# Mutating an antibody Fv against a bacterial endonuclease

The target, a bacterial endonuclease: MSWFVYILECRNQSLYTGMTNDLEKRVNLHRNGKAAAYTRSFGVTGLVYSEACATKSKALKREAQIKK

The starting Fv, with VH and VL each numbered sequentially: VH: QVQLVQSGAEVKKPGSSVKVSCKASGGTFDISYFSWVRQAPGQGLEWMGWINIYGDATNYAQKFQGRVIITADESSNTAYMELNSLKSEDTAVYYCAKPNRRFRRGGRIKILNAFDIWGQGTMVTVSS VL: DIVLTQTPLSLPVSLGDQASISCRSSQSNGLLSWFLFTHWYLQKPGQSPKLLIYKASNRFSGVPDRFSGSGSGTDFTLKISRVEAEDLGVYFCSQDYMNLTTTFGAGTKLELK

A model of the two together, with the target as the first chain:
Amino acid sequence: MSWFVYILECRNQSLYTGMTNDLEKRVNLHRNGKAAAYTRSFGVTGLVYSEACATKSKALKREAQIKK
Amino acid sequence: QVQLVQSGAEVKKPGSSVKVSCKASGGTFDISYFSWVRQAPGQGLEWMGWINIYGDATNYAQKFQGRVIITADESSNTAYMELNSLKSEDTAVYYCAKPNRRFRRGGRIKILNAFDIWGQGTMVTVSS
Amino acid sequence: DIVLTQTPLSLPVSLGDQASISCRSSQSNGLLSWFLFTHWYLQKPGQSPKLLIYKASNRFSGVPDRFSGSGSGTDFTLKISRVEAEDLGVYFCSQDYMNLTTTFGAGTKLELK
């Protein structure tokens, strides 16, 4: 239903920005090292931001704005 | 600094509807959510729902699902909360609130998920 | 649905006393700790609530260091090392789940004996 833009903090204190339609599942994949090479390599320490968007298009725009 | 200014007090009859406005002004931070919280006289705080104006998404507390409609006008940075089929139990002060999210300052990013900015409150009285 | 239980509901004090307020969440596990954020607010008579502590232990800007928050899992505590007159009012804890929902405790009234 909803789309989410989210930010994870990694062990090296870097931030990872992503988007998904299932926040809980996607964050768990990152937590278990099964989502992206970057977050697997550095390890994820927490979820520090989330933002709900009604559509994928709006989430893509928001992700791009946040990554700037 | 961001300020939230709400519309004035209202007196309503049971069965009618009320629409409260909340205008955000000032500040330079990205504040995408408007949340609504109410407080009956002598009672605690009760979360009603939110709208993300940039993402055009809403979410409502289950207690209010079907009776509350939260909308926004992005151009005026104003949110609205409409509560339908009013009952005497809906007599309360209605607050809007926003999290103050900071993305970057001096190379440091601070993210705040709590309500640090609140409107002044709008008293809605439901009586015959 | 998360239920927050605050104790005590009323806390009479003398100025200069230490004060401690408890907030217990109905359910938490290791996974939920990443998605649950606990906050503390103070509401003085006739005023809107004001943020004191965010994410369990972080003092918000301008909050005196006599306020401290602690806790994890299901049990959270707000402490005031030396109560001042400006600290009187009702304290609420809250939990935010992934910025999707928010729940408030019933409140603790800090008042003079």

All structures and binding outcomes here are computed predictions, and none comes from an experiment.

## VH R101M

VH Arg101, in CDR-H3, lies against Tyr49 on a target strand. Methionine leaves predicted binding essentially unchanged, so the parent stays. It keeps the same contact, while VH Phe103 picks up the target's Ile7. The charge here seems dispensable.

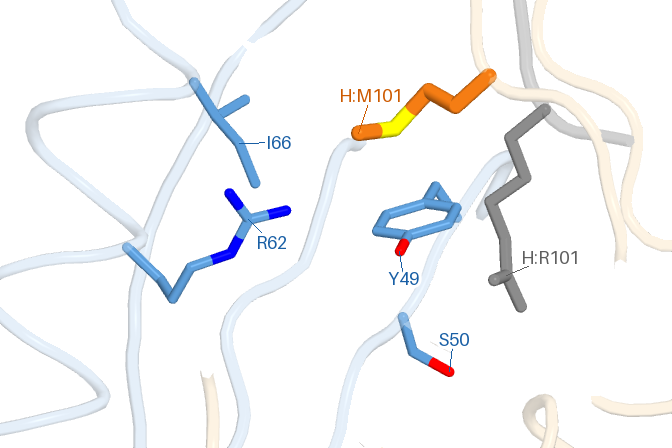
VH R101M with target Tyr49, Ser50, Arg62 and Ile66, showing the old side chain in gray, the new one in orange and the target's residues in blue. These views use one predicted model apiece and draw its polar contacts as dashes; the text goes by what most predictions agree on, which may be fewer bonds.

## VH Y54S

In CDR-H2, VH Tyr54 rests against Arg62 on a target helix. The serine mutant is predicted to bind better and becomes the parent. Its hydroxyl hydrogen-bonds to the target's Glu51, and the VH Asp30 backbone now bonds to Arg62. Removing the ring may make room for these polar interactions.

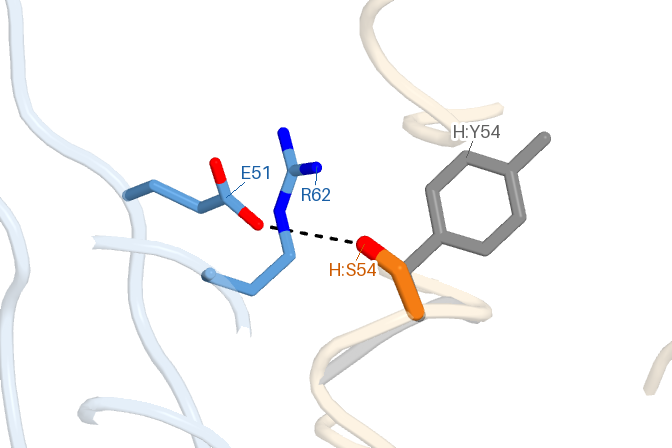
VH Y54S with target Glu51 and Arg62.

## VH K110P, VL L31E and VL N99S

VH Lys110 in CDR-H3 has no lasting contact, VL Leu31 in CDR-L1 grazes the target's Asn28 and Arg31, and VL Asn99 in CDR-L3 hydrogen-bonds to the target's Ser50 backbone. Together the mutations are expected to enhance affinity, and all three are carried forward.

VH Pro110 meets the target's Tyr49, VL Ser99 preserves the backbone bond, and VL Glu31 finds no steady partner. VH Ile109 gains the target's Ile7, Val48 and Tyr49, although VH Ile31 and VH Tyr33 lose contacts. Better nonpolar packing by CDR-H3 could explain the gain, but no single mutation can be credited.

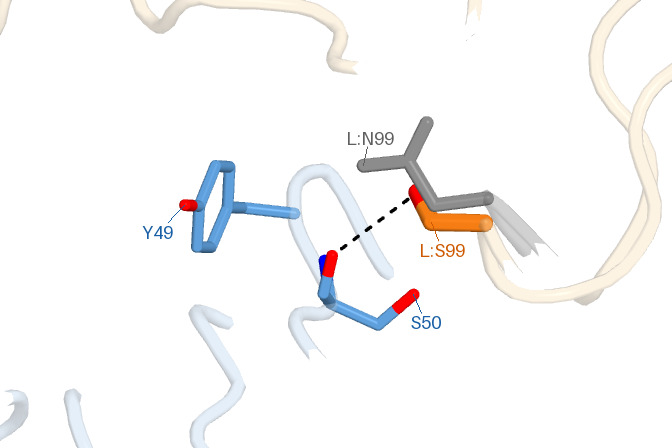
VL N99S with target Tyr49 and Ser50.

## VH N52D

VH Asn52, in CDR-H2, hydrogen-bonds to the target's Glu51 and Ala52 backbone. Aspartate is expected to reduce affinity and is not kept. Both bonds disappear, and a negative charge now sits beside Glu51. Aspartate has asparagine's shape but lacks its hydrogen-bond donor, so lost bonding and repulsion probably both contribute.

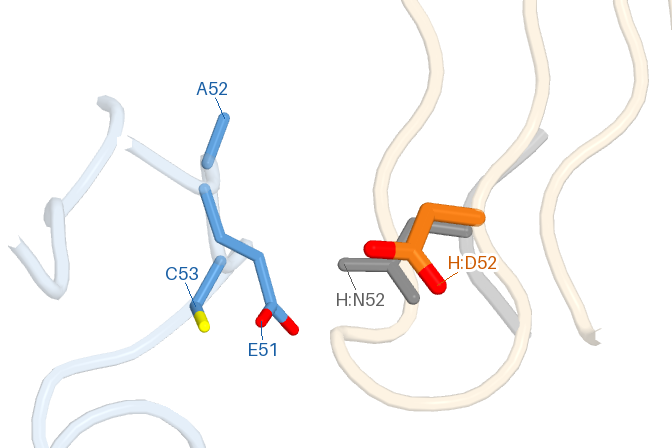
VH N52D with target Glu51, Ala52 and Cys53.

## VH G55H

VH Gly55, also in CDR-H2, makes a main-chain hydrogen bond with the main chain of target Ala54. With histidine, the Fv is predicted to bind worse, and glycine stays. The ring touches the target's Cys53 and Lys58, and VH Asp56 gains a salt bridge to Lys58, but the main-chain bond is gone. A bulky side chain may disturb the close approach of the two backbones.

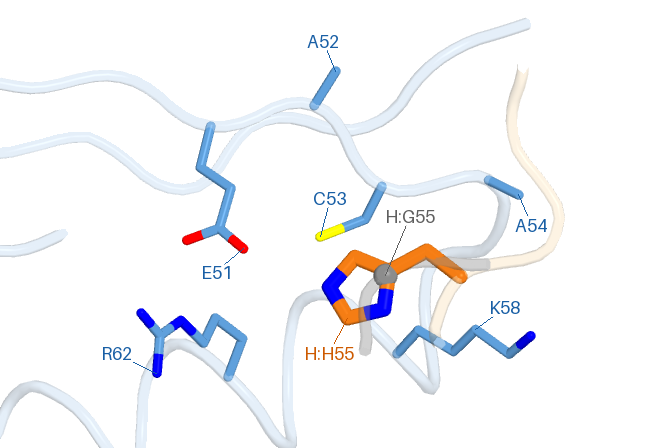
VH G55H with target Glu51 through Ala54, Lys58 and Arg62.

## VL S99R

The parent's VL Ser99 bonds to the backbone of target Ser50. The arginine mutant is predicted to bind worse and is dropped. It touches Ser50 without making that bond, while VL Phe37, VL Met98 and VH Ile109 each lose nonpolar contact. The site seems suited to a short polar side chain that can reach the strand without displacing its neighbours.

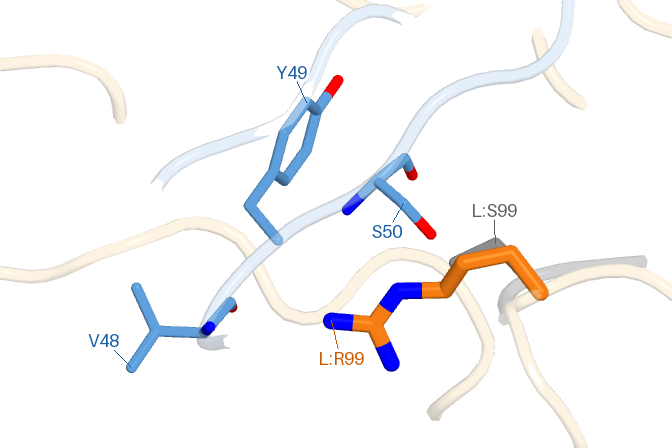
VL S99R with target Val48, Tyr49 and Ser50.

## VH F103R, VH P110I and VL L32I

In CDR-H3, VH Phe103 contacts the target's Ile7, Tyr49 and Ile66, and VH Pro110 touches Tyr49. VL Leu32 in CDR-L1 just brushes target Glu24. This combination is expected to reduce affinity, so the parent stands.

Neither VH Arg103 nor VL Ile32 holds a steady contact. VH Ile110 reaches the target's Ile7, but VH Ile109 loses Ile7, Leu15 and Val48. Poorer coverage of this hydrophobic patch is a plausible cause, though the mutations cannot be separated.

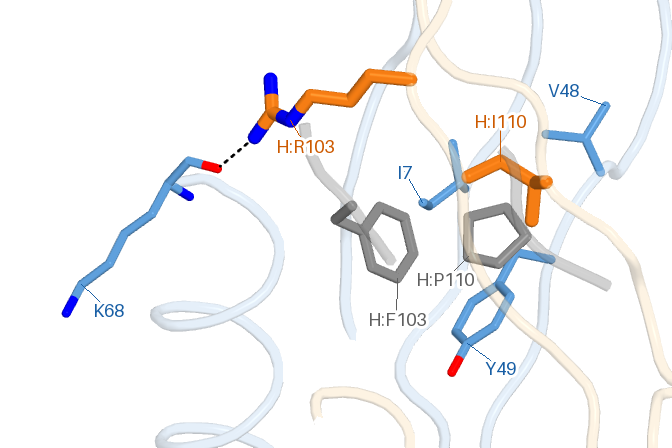
VH F103R and P110I with target Ile7, Val48, Tyr49 and Lys68, the old binder superposed on the new pose.

## VH N52V, VL F37Y and VL S99L

VH Asn52 and VL Ser99 hydrogen-bond to the target's Ser50–Ala52 stretch, while VL Phe37, in the framework, leans on target Val48. This mutant is predicted to bind much worse and is discarded.

VH Val52 merely touches the target's Glu51, and VL Leu99 lies along Leu47, Val48 and Tyr49. VL Tyr37 adds a hydrogen bond to the Leu47 backbone, while VH Phe103 loses target Tyr49 and Ile66. Giving up both polar anchors probably matters, though each mutation's share is unknown.

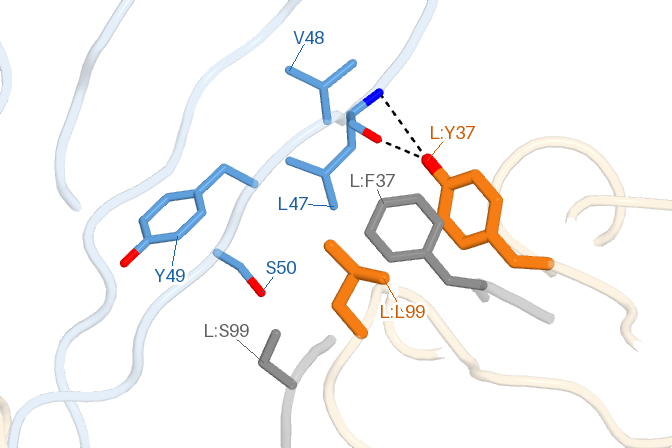
VL S99L and F37Y with target Leu47 through Ser50.

## VL F35M

The framework residue VL Phe35 touches the target's helical Glu24 and Val27 and its strand residue Leu47. Predicted binding is worse with methionine, so phenylalanine remains. The helix contacts survive, but Leu47 is lost. A broad, rigid ring apparently spans helix and strand better than a slender chain.

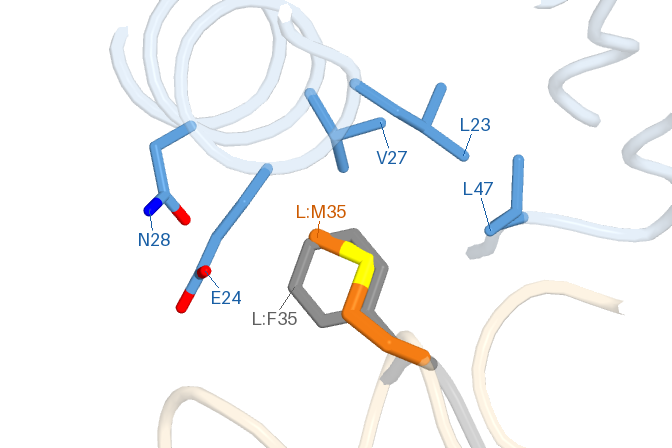
VL F35M with target Leu23, Glu24, Val27, Asn28 and Leu47.

## VL W34L

Next door, VL Trp34 covers the target's Val27, Arg31, Val44, Thr45 and Gly46. Leucine is expected to reduce affinity and is not adopted. Of those partners it retains only Arg31, and VL Phe37 also loses target Val48. Leucine is probably too small to replace the indole across this surface.

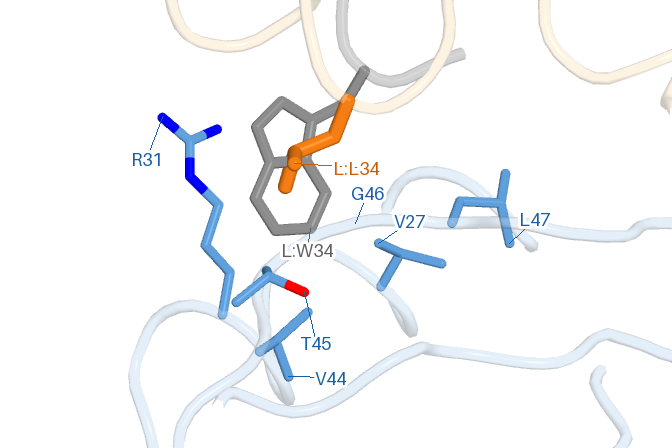
VL W34L with target Val27, Arg31 and Val44 through Leu47.

## VH G55A

VH Gly55 supplies the main-chain bond to target Ala54. The alanine mutant is predicted to bind about as well as the parent, which is retained. The bond survives and the methyl touches target Cys53, though VH Asn52 loses its bond to Ala52 and VH Ala57 loses Ala54. Set beside histidine, this suggests room for only a small side chain.

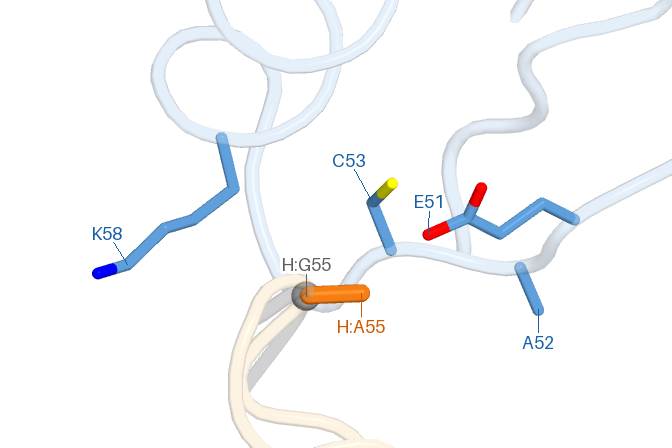
VH G55A with target Glu51, Ala52, Cys53 and Lys58.

## VH N52W

VH Asn52 still holds the target's Glu51 and Ala52 through hydrogen bonds. With tryptophan the Fv is predicted to bind worse, so asparagine stays. The indole lies against both residues but bonds to neither. As with aspartate and valine, the poorer outcome accompanies loss of the amide's bonds, for which added surface seems no substitute.

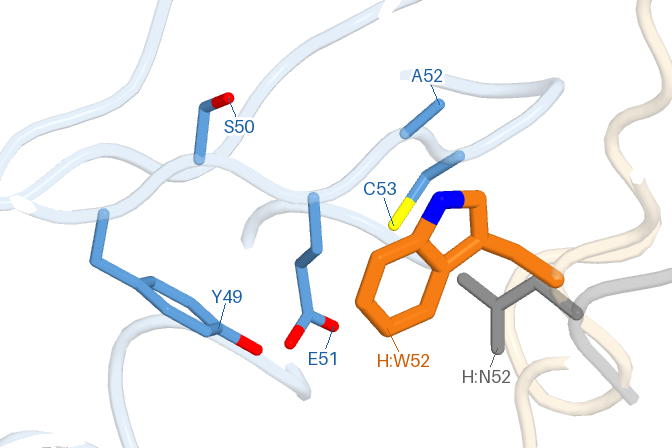
VH N52W with target Tyr49 through Cys53.

## VH L112I

VH Leu112, in CDR-H3, sits against the target's Tyr49 and Glu51. Isoleucine makes little difference to expected affinity, and the parent is unchanged. It keeps both partners, as one might expect of an isomer. VH Ile31 and VH Tyr33 regain their earlier contacts, with no evident benefit.

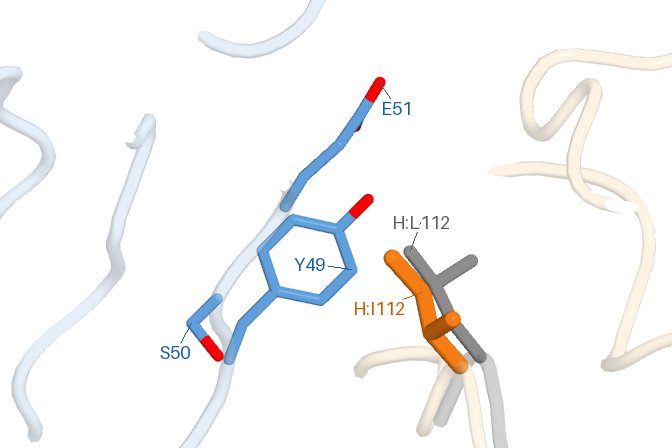
VH L112I with target Tyr49, Ser50 and Glu51.

## VH A57Y, VH F103W and VL Y97W

VH Ala57 in CDR-H2 touches the target's Cys53 and Ala54, and VH Phe103 meets Ile7, Tyr49 and Ile66. VL Tyr97 in CDR-L3 hydrogen-bonds to target Glu24. Enlarging all three is expected to reduce affinity sharply, and none is kept.

VH Tyr57 bonds to the target's Ser2 and touches Ala52 and Cys53, VH Trp103 gives up Ile7, and VL Trp97 has no stable contact. The missing Glu24 bond is one suspect, but no mutant tests it alone.

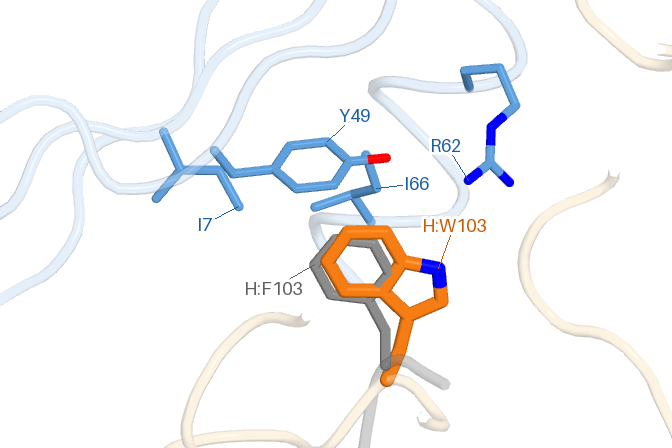
VH F103W with target Ile7, Tyr49, Arg62 and Ile66.

## VH L112P

VH Leu112 again starts in contact with the target's Tyr49 and Glu51. Proline is predicted to bind better, and this mutant becomes the parent. It keeps only Tyr49. VH Ile31 and VH Tyr33 regain contacts, but they also did so with isoleucine, and VH Phe103 loses target Ile7. The contacts do not explain the gain; proline may stiffen CDR-H3 in a favorable shape.

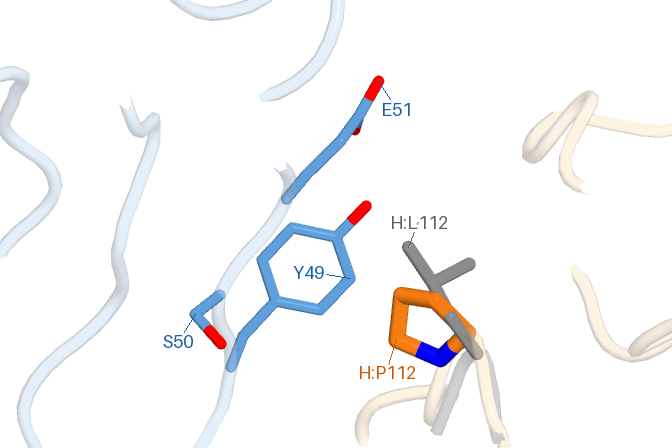
VH L112P with target Tyr49, Ser50 and Glu51.

## The resulting Fv

The best design carries VH Y54S, K110P and L112P with VL L31E and N99S. It is predicted to bind far better than the starting Fv, with a confidently modelled interface. In this model VL Glu31 forms a salt bridge with target Arg31, while VH Ser54 and VH Pro110 no longer show steady contacts.

Its sequence: VH: QVQLVQSGAEVKKPGSSVKVSCKASGGTFDISYFSWVRQAPGQGLEWMGWINISGDATNYAQKFQGRVIITADESSNTAYMELNSLKSEDTAVYYCAKPNRRFRRGGRIPIPNAFDIWGQGTMVTVSS VL: DIVLTQTPLSLPVSLGDQASISCRSSQSNGELSWFLFTHWYLQKPGQSPKLLIYKASNRFSGVPDRFSGSGSGTDFTLKISRVEAEDLGVYFCSQDYMSLTTTFGAGTKLELK

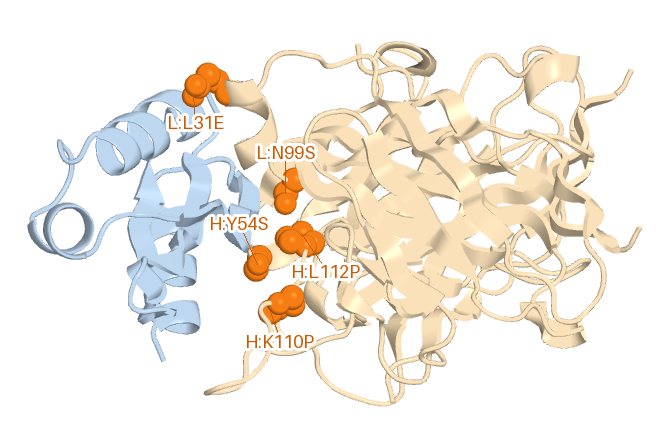
The final complex, with the target in pale blue, the binder in pale orange and the side chains that differ from the start as orange spheres.

## What this target wants from a binder

Along the target's Ser50–Ala54 stretch, the predictions favor compact residues that make hydrogen bonds, many of them to backbone. That means asparagine at VH 52, serine at VH 54, glycine or alanine at VH 55, and a short polar residue at VL 99.

Between the target's helix and strand, they favor aromatics: VL Trp34 over Val27, Arg31 and Val44–Gly46, and VL Phe35 reaching Leu47. Nearby, VL Tyr97 bonds to target Glu24 and VL Met98 covers Phe4 and Leu23, though neither is tested alone. The target's Ile7, Val48, Tyr49 and Ile66 take nonpolar CDR-H3 residues, notably VH Phe103 and VH Ile109, with proline preferred at VH 112.

The predictions argue against a negative charge beside target Glu51, bulk at VH 52, VH 55 or VL 99, and smaller replacements for VL Trp34 and VL Phe35. In these mutants, new packing does not make up for lost hydrogen bonds to the target's backbone.